# Side-chain swaps in an antibody Fv against Plasmodium falciparum dynein light chain roadblock

Target sequence: MWVIGILVVNSEGLIIKSTFDQQQSDLHASLLTQLSKKARDVIRELDPQNDINFLRLRSKKHEIMIAPDKDYTLIVVQDPYADKEKS

Starting Fv: VH: QVQLQQSAAELARPGASVKMSCKASGYDDLFLAIHWIKQRPGQGLEWIGYIIVSFSLTEYNQKFRDKTTLTADKSSSTAYMQLSSLTSEDSAVYYCARLDYQLNYWDYWGQGTLVTVSA VL: QAVVTQESALTTSPGETVTLTCRSSTGAVTERSYANWVQEKPDHLFTGLIGGNNNRAPGVPARFSGSLIGDKAALTITGAQTEDEAIYFCALNYDYLAVFGGGTKLTVL

Co-folded model of the target and the binder:
């Protein structure tokens, strides 16, 4: 819920909005849009009448939410931590 | 500047559903995150969840996941919250608030929607 | 689930410095707790004061400051004024959620 960073990428892969520096923006956009496209392909292969709403990745240090839309893809990076003993 | 206008108070019977709205004006950004907060008299504040309006991306407090449904209409910059299976514990004022994602604080608050559940 | 604890009430006088605290039941409040402070004045008037532990929102008087003191978040009002009489809520980041404290009623007289 507390945002570490936001990235909005259009359908052509162009970064429209980013709170990251340029290097991190390019890295996140490149990797996460590829992952999002593959996830959409998987959902449509399993059921052609279905589509992905969003993809949520929880890693050890972050949660990344990816919401593909017709014209844009939203990427939100959040800090999952609220407890020093949570690992 | 940015204003959040919430819908009128609701009076409902137990078991019913209500749907309230939060219209953002004076703001034209692809990233509009509307958070919902419950205040019962004497109980303080409880965070319900949020929706990013343009993408309908939601996150819920698990306590409210089965009680609430967050939706949005991006063309009107309006967020909605539906409360289902109402009980007396749902009687409260419900606020919408916008999150400023750079400083991570709720910078604009709606005026609140009072929900009263009575038999 | 985490419980966030605040003083239920504090009384101060105009010109005095008062500190409100915010404690987590699950551990120390840290920079990753993203402590948030919200003021409620009469007639349900909410104003965001502090975000990200210590970032003062635009337009908030400089007498309000946020900090981490020991294992707690703190809101300090340096030179309290009568219009600061209000209820102050803190919220902490806990497992992707915001958890509010019970609020501190500050009386200034």
């Amino acid at each position: 819920m507390w945002v570490i960073g936001i990235l909005v990428v259009n359908s052509e892969g162009l970064i429209i909005k980013s709170t990251f520096d340029q290097q991190q923006s390019d890295l996140h956009a490149s990797l996460l849009t590829q992952l999002s496209k593959k996830a959409r392909d998987v959902i449509r292969e399993l059921d052609p009448q279905n589509d992905i709403n969003f993809l949520r990745l929880r890693s050890k240090k972050h949660e990344i939410m990816i919401a593909p839309d017709k014209d844009y893809t939203l990427i939100v990076v959040q800090d999952p931590y609220a407890d020093k003993e949570k690992s | 500047q940015v204003q959040l206008q919430q819908s009128a108070a609701e009076l409902a019977r137990p078991g019913a559903s209500v749907k309230m709205s939060c219209k953002a004006s004076g703001y034209d950004d692809l990233f509009l995150a509307i958070h919902w907060i419950k205040q019962r008299p004497g109980q303080g504040l409880e965070w319900i969840g949020y929706i990013i309006v343009s993408f309908s991306l939601t996150e819920y407090n698990q306590k409210f996941r089965d009680k609430t449904t967050l939706t949005a209409d991006k063309s009107s910059s309006t967020a909605y919250m539906q409360l289902s299976s109402l009980t007396s514990e749902d009687s409260a004022v419900y606020y919408c608030a916008r999150l400023d994602y750079q400083l991570n604080y709720w910078d604009y608050w709606g005026q609140g929607t009072l929900v009263t559940v009575s038999a | 689930q985490a419980v966030v604890t605040q003083e239920s009430a504090l009384t101060t006088s105009p010109g005095e410095t008062v500190t409100l605290t915010c404690r987590s039941s699950t551990g120390a409040v840290t920079e990753r707790s993203y402590a948030n402070w919200v003021q409620e004045k009469p007639d349900h008037l909410f104003t965001g004061l502090i975000g990200g532990n210590n970032n003062r929102a635009p337009g908030v008087p400089a007498r309000f400051s946020g900090s981490l003191i020991g294992d707690k978040a703190a809101l300090t009002i340096t030179g309290a004024q009568t219009e600061d009489e209000a209820i102050y809520f803190c919220a902490l980041n806990y497992d992707y959620l915001a958890v509010f404290g019970g609020g501190t009623k500050l009386t200034v007289l």

The site on the roadblock protein combines its N-terminal M1, W2 and V3, a largely hydrophobic strand surface including I6, M65 and L74, and a polar stretch from Q78 to D83. The charged target residues K17, R56, R58, E63 and D69 also meet the Fv.

Numbering is sequential along each chain, and "heavy-chain" and "light-chain" always refer to the Fv. Each round is compared with the parent sequence, the best design up to that point. All structures and binding effects here come from computation, not experiment.

## Round 1: heavy-chain W106T

Heavy-chain W106, in CDR-H3, packs against target W2. With threonine in its place, the Fv is predicted to bind about as tightly as before, and the parent sequence stays. The smaller residue makes no steady target contact, suggesting that this tryptophan's packing is dispensable.

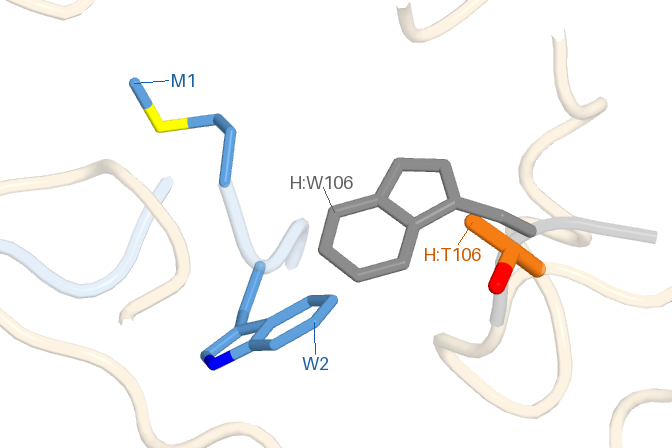
Heavy-chain W106T beside target M1 and W2, with the old side chain gray, the new one orange and target residues blue. These views use one predicted model apiece and draw its polar contacts as dashes; the text follows the consensus of the predictions, so the two can differ.

## Round 2: light-chain Y96N

In CDR-L3, light-chain Y96 hydrogen-bonds to target R58, pairs backbones with M1, and packs on R58, E63 and Q78 through P80. The Y96N variant is predicted to bind more tightly and becomes the parent sequence.

Asparagine keeps the backbone pairing and the packing on target Q78 and P80, and adds hydrogen bonds to E63, Q78 and the M1 backbone. Heavy-chain E59 also bonds to target Q78, while heavy-chain W106 and light-chain A98 gain packing on target M1 and W2, respectively. A compact amide that both donates and accepts hydrogen bonds probably suits this polar niche better than a bulky ring.

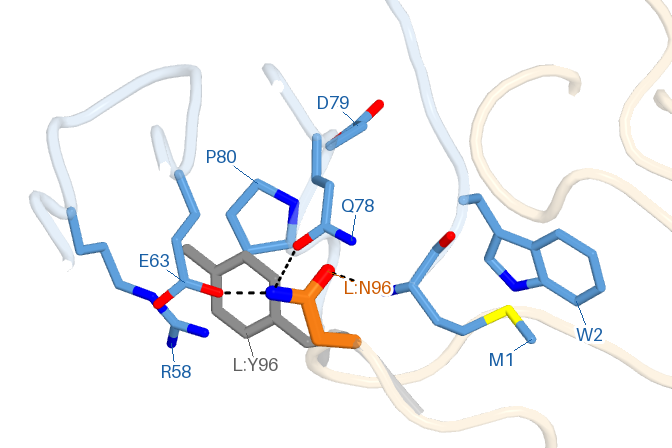
Light-chain Y96N with target M1, W2, R58, E63 and Q78 through P80.

## Round 3: light-chain Y34L

Light-chain Y34, in CDR-L1, packs on target W2 and D79 and hydrogen-bonds to D79. Leucine here is predicted to bind more weakly and is dropped. No reliable pose emerges, so the cause is uncertain, but leucine has neither a flat ring to lay against tryptophan nor a hydroxyl to offer aspartate.

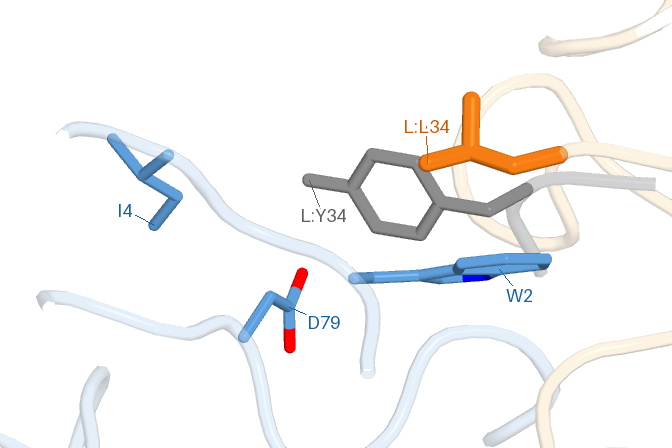
Light-chain Y34L with target W2, I4 and D79.

## Round 4: light-chain R32H

Also in CDR-L1, light-chain R32 forms a salt bridge with target D79 and packs on Y81. The swap to histidine is predicted to tighten binding and is carried forward.

Histidine hydrogen-bonds to target D79 and packs on both D79 and Y81. Heavy-chain L99 gains packing on target W2, but heavy-chain E59, heavy-chain W106 and light-chain N96 lose their links to target Q78, M1 and E63, respectively. The ring appears to be a workable substitute for the salt bridge, though these mixed changes do not clearly explain the gain.

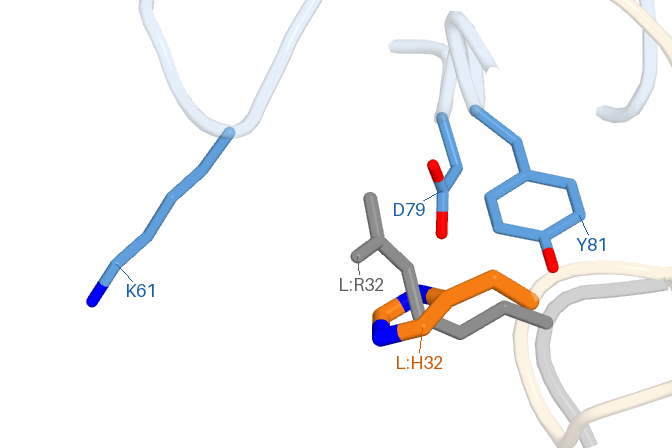
Light-chain R32H with target K61, D79 and Y81.

## Round 5: heavy-chain L99Q

Heavy-chain L99, at the start of CDR-H3, now rests on target W2. Predicted binding is weaker with glutamine, so leucine stays. Glutamine still packs on W2, but heavy-chain N104 loses its hydrogen bond to the target V3 backbone, and packing shifts across CDR-H1 and CDR-H2. A polar amide may sit poorly among the target's nonpolar N-terminal side chains.

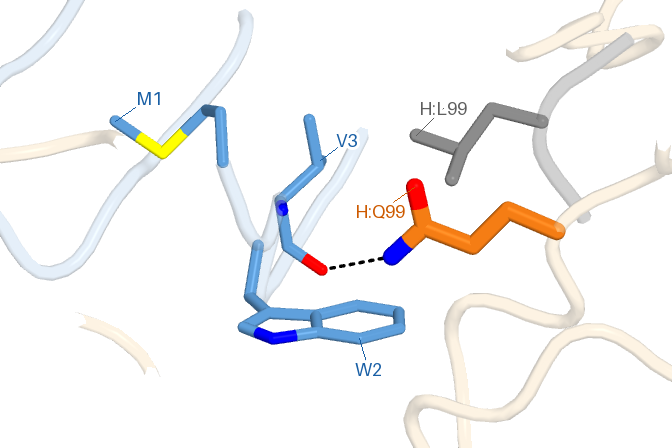
Heavy-chain L99Q with target M1, W2 and V3.

## Round 6: light-chain H32N

Light-chain H32 hydrogen-bonds to target D79 and packs on D79 and Y81. Changed to asparagine, it gives an Fv predicted to bind much more weakly, and the swap is discarded. The complex cannot be modelled with confidence. Asparagine may be too small to engage both target residues as histidine and arginine do.

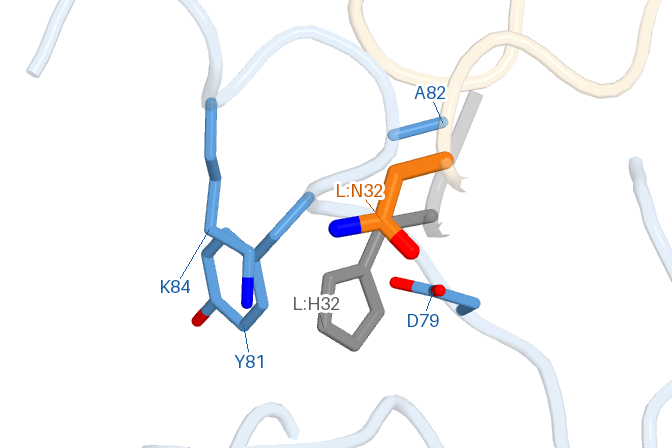
Light-chain H32N with target D79, Y81, A82 and K84.

## Round 7: heavy-chain D29Y

In CDR-H1, heavy-chain D29 makes a salt bridge with target K17. The D29Y variant is predicted to bind more weakly and is not kept. Tyrosine finds no lasting contact, and heavy-chain L99 slips off target W2. Gains elsewhere, including a hydrogen bond from light-chain N93 to target W2, apparently fail to offset the lost charge pair.

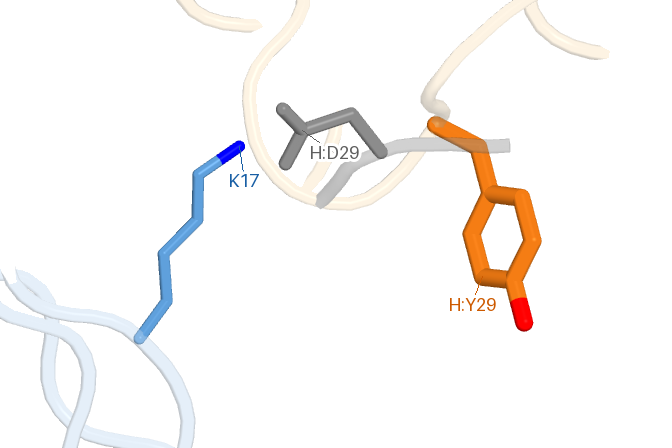
Heavy-chain D29Y with target K17.

## Round 8: light-chain L92W and N96V

Both swaps fall in CDR-L3. Light-chain L92 only grazes target W2, whereas light-chain N96 hydrogen-bonds to target Q78 and the M1 and P80 backbones and packs on Q78 and P80. Together the swaps are predicted to weaken binding greatly, and neither is kept.

No trustworthy pose is found. Valine cannot make side-chain hydrogen bonds and tryptophan could crowd the loop, but their effects cannot be separated.

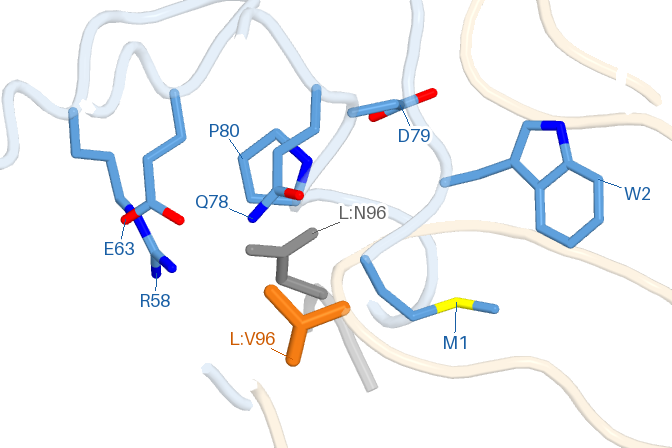
Light-chain N96V with target M1, W2, R58, E63 and Q78 through P80.

## Round 9: light-chain L92D

Light-chain L92, with its faint contact to target W2, is changed alone to aspartate. This Fv is predicted to bind much more weakly, leaving the parent sequence unchanged. Its pose is also uncertain, and so slight a contact hardly explains the loss. Leucine may instead support the shape of CDR-L3 in a way that a charged residue cannot.

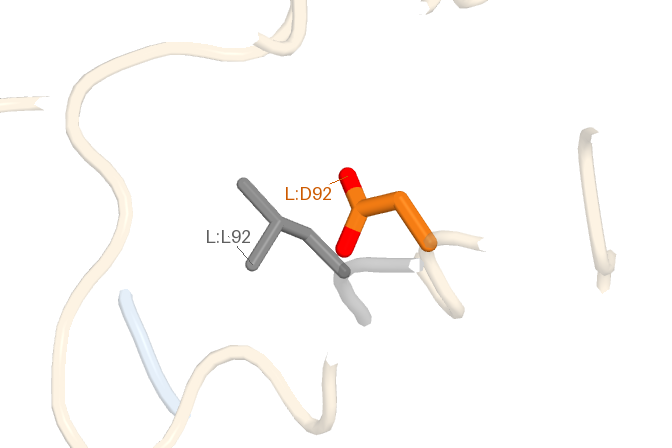
Light-chain L92D, with no target residue near enough to draw.

## Round 10: heavy-chain F31V and light-chain L97I

Heavy-chain F31, in CDR-H1, packs on target I6, and light-chain L97, in CDR-L3, brushes target M1 and W2. The double swap is predicted to bind more tightly and becomes the parent sequence.

Valine still packs on target I6, and isoleucine just reaches M1. Hydrogen bonds return between heavy-chain E59 and target Q78, and between light-chain N96 and target E63. The β-branched side chains may let the loops settle more favorably, but neither swap can be credited alone.

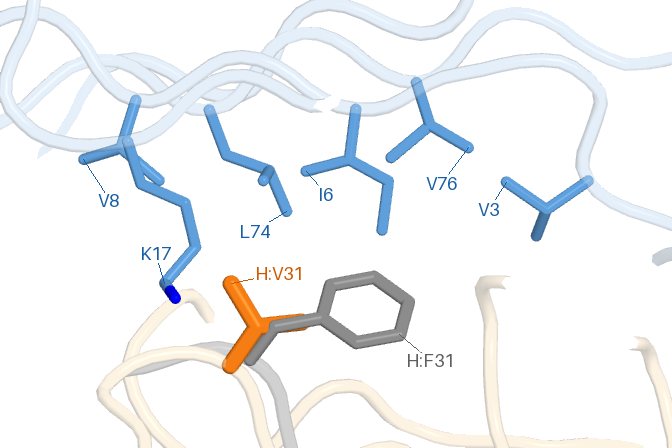
Heavy-chain F31V with target V3, I6, V8, K17, L74 and V76.

## Round 11: heavy-chain Q102F and light-chain N93H

Heavy-chain Q102, in CDR-H3, makes marginal contact with target T19. Light-chain N93, in CDR-L3, packs on target W2 and hydrogen-bonds to the D79 backbone. With both replaced, predicted binding is much weaker, and the pair is set aside.

Phenylalanine packs on target T19 and histidine on W2 and P80, but the D79 backbone bond disappears. Heavy-chain W47 loses target M1, while heavy-chain N104 and light-chain N36 lose their packing on target W2. Either larger side chain could be unseating the target's N-terminus.

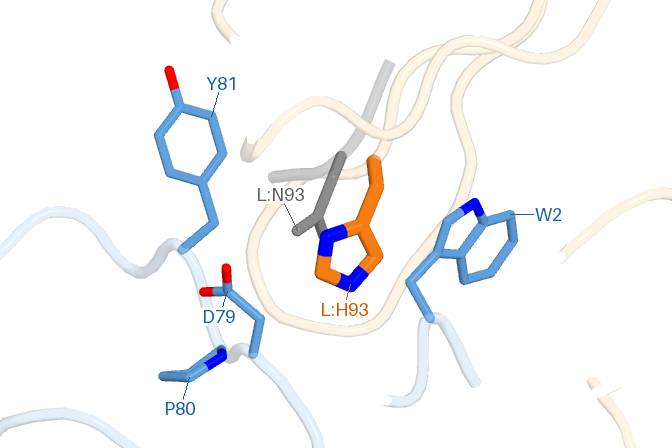
Light-chain N93H with target W2, D79, P80 and Y81.

## Round 12: light-chain H32R

Light-chain H32, still against target D79 and Y81, reverts to arginine. Predicted binding is essentially unchanged, so the parent sequence keeps histidine.

The salt bridge to target D79 returns, with packing on Y81. Light-chain T30 loses a hydrogen bond to target Y81, and light-chain D95 and N96 lose backbone bonds to target P80. These changes seem to cancel, so histidine's earlier advantage may depend on the surrounding sequence.

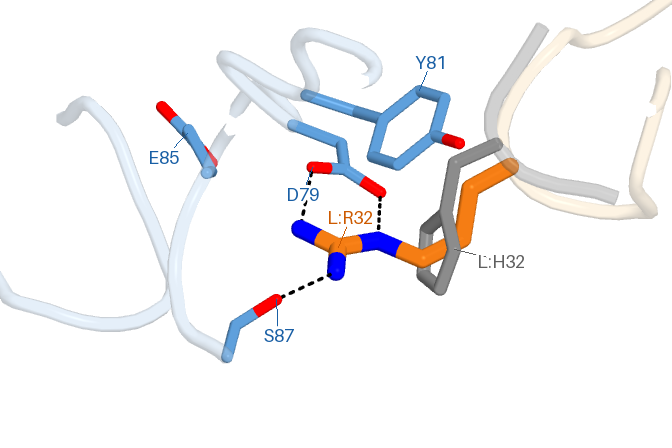
Light-chain H32R with target D79, Y81, E85 and S87.

## Round 13: heavy-chain L99E

In the current parent sequence, heavy-chain L99 lightly touches target M1 and W2. The glutamate variant is predicted to bind more weakly and is passed over.

Glutamate packs on target M1 and hydrogen-bonds to its backbone. M1 trades heavy-chain H35 and W47 for heavy-chain A33, I52 and Y101, and that tyrosine lets go of target V3. As with glutamine, a polar side chain seems to disturb the seating of the N-terminus, even though it adds a hydrogen bond.

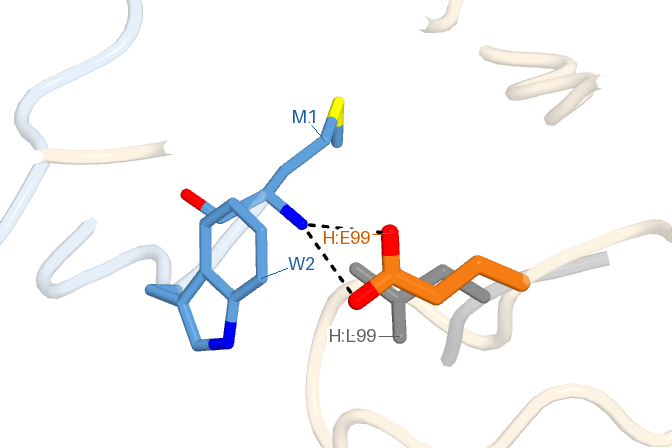
Heavy-chain L99E with target M1 and W2.

## Round 14: heavy-chain V31F and light-chain N96T

Heavy-chain V31 packs on target I6, while light-chain N96 hydrogen-bonds to target E63, Q78 and the M1 and P80 backbones. Swapping both is predicted to weaken binding, and the parent sequence stands.

Phenylalanine reaches target L74 as well as I6. Threonine retains only the backbone pairing with target M1 and packing on Q78, and neighboring light-chain bonds to target P80 and Y81 are lost. The thinner polar network is a plausible cause, although phenylalanine may contribute.

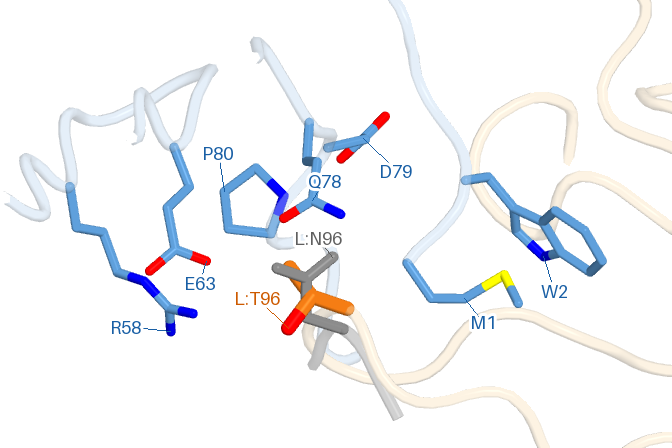
Light-chain N96T with target M1, W2, R58, E63 and Q78 through P80.

## Round 15: heavy-chain L99F and light-chain H32R

Heavy-chain L99 skims target M1 and W2, and light-chain H32 engages target D79 and Y81. This combination is predicted to bind more tightly and is adopted as the parent sequence.

Phenylalanine packs on both target M1 and W2, and light-chain N96 and I97 gain hydrogen bonds to W2. Arginine makes the same trade as in round 12, restoring the salt bridge at the cost of bonds to target P80 and Y81. Since that swap alone was neutral on the same parent sequence, phenylalanine probably supplies the gain by filling nonpolar space that leucine leaves open.

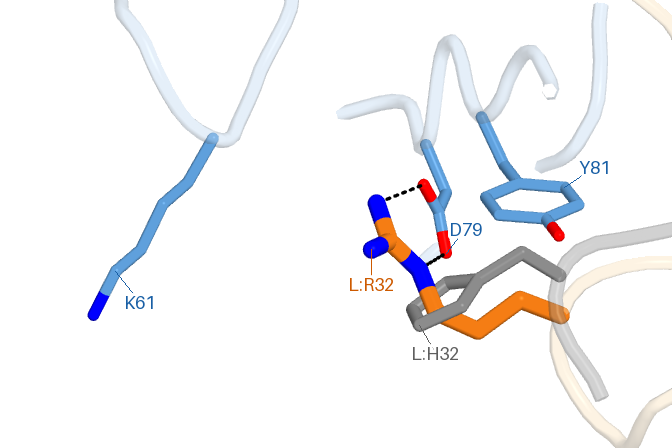
Light-chain H32R with target K61, D79 and Y81.

## Round 16: heavy-chain D29G and light-chain R32P

Heavy-chain D29 and light-chain R32 form salt bridges with target K17 and D79, respectively, and the arginine also packs on target Y81. The doubly swapped Fv is predicted to bind more weakly and is not taken forward.

Neither new residue holds a steady target contact. The light chain picks up target A82 and K84, but heavy-chain F99 loses target W2, heavy-chain Y101 loses its bond to target K17, and light-chain Y34 stops packing on target D79. Losing the salt bridges probably lets the pose drift, though glycine and proline could also reshape their loops.

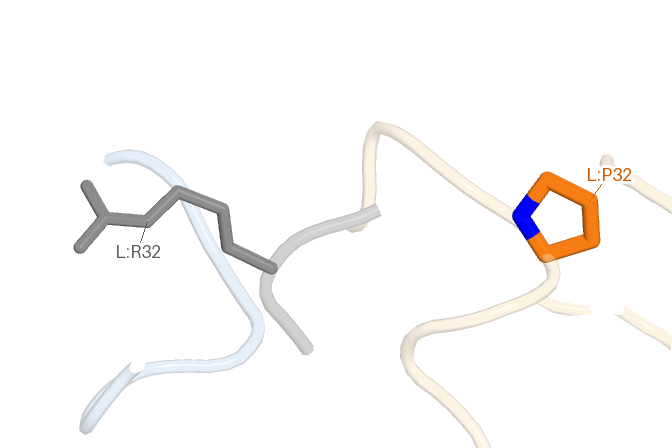
Light-chain R32P, with the earlier Fv overlaid on the new pose and no target residue near enough to draw.

## The final design

The best design is that of round 15, which is predicted to bind much more tightly than the starting Fv and has a confidently modelled interface. It carries heavy-chain F31V and L99F and light-chain Y96N and L97I, with light-chain position 32 back at arginine.

Final Fv: VH: QVQLQQSAAELARPGASVKMSCKASGYDDLVLAIHWIKQRPGQGLEWIGYIIVSFSLTEYNQKFRDKTTLTADKSSSTAYMQLSSLTSEDSAVYYCARFDYQLNYWDYWGQGTLVTVSA VL: QAVVTQESALTTSPGETVTLTCRSSTGAVTERSYANWVQEKPDHLFTGLIGGNNNRAPGVPARFSGSLIGDKAALTITGAQTEDEAIYFCALNYDNIAVFGGGTKLTVL

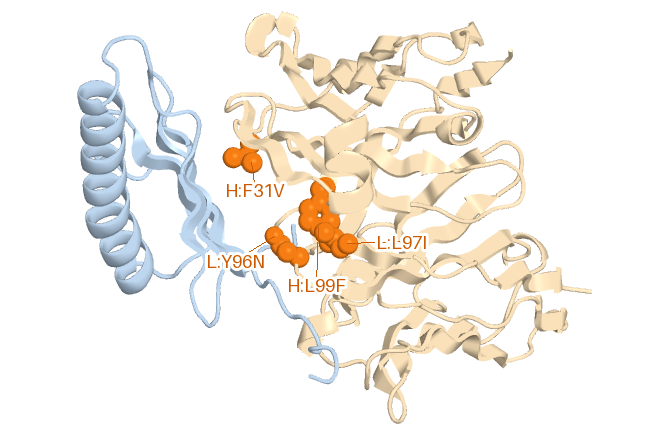
The whole final complex, with the target pale blue, the Fv pale orange and side chains that differ from the start as orange spheres.

## What this target wants from a binder

The predictions favor a close-fitting cradle for target M1 and W2. Phenylalanine at heavy-chain 99 suits it, alongside heavy-chain H35, W47 and Y50 and light-chain Y34 and N93, whereas heavy-chain W106 appears optional. On the strand surface, valine at heavy-chain 31 suffices to cover target I6. Heavy-chain I52, F55 and L57 supply further hydrophobic packing, though these positions were not varied.

Around target Q78 to Y81, the predictions favor well-placed hydrogen-bonding groups: asparagine at light-chain 96, tyrosine at light-chain 34, and arginine or histidine at light-chain 32 to engage both D79 and Y81. Opposite target K17, they favor keeping the acidic heavy-chain D29.

They disfavor polar residues at heavy-chain 99, leucine at light-chain 34, asparagine at light-chain 32 and aspartate at light-chain 92, a position that matters despite scarcely reaching the target. Paired swaps also caution, less conclusively, against valine or threonine at light-chain 96, proline at light-chain 32, and added bulk at light-chain 92 and 93 or heavy-chain 102.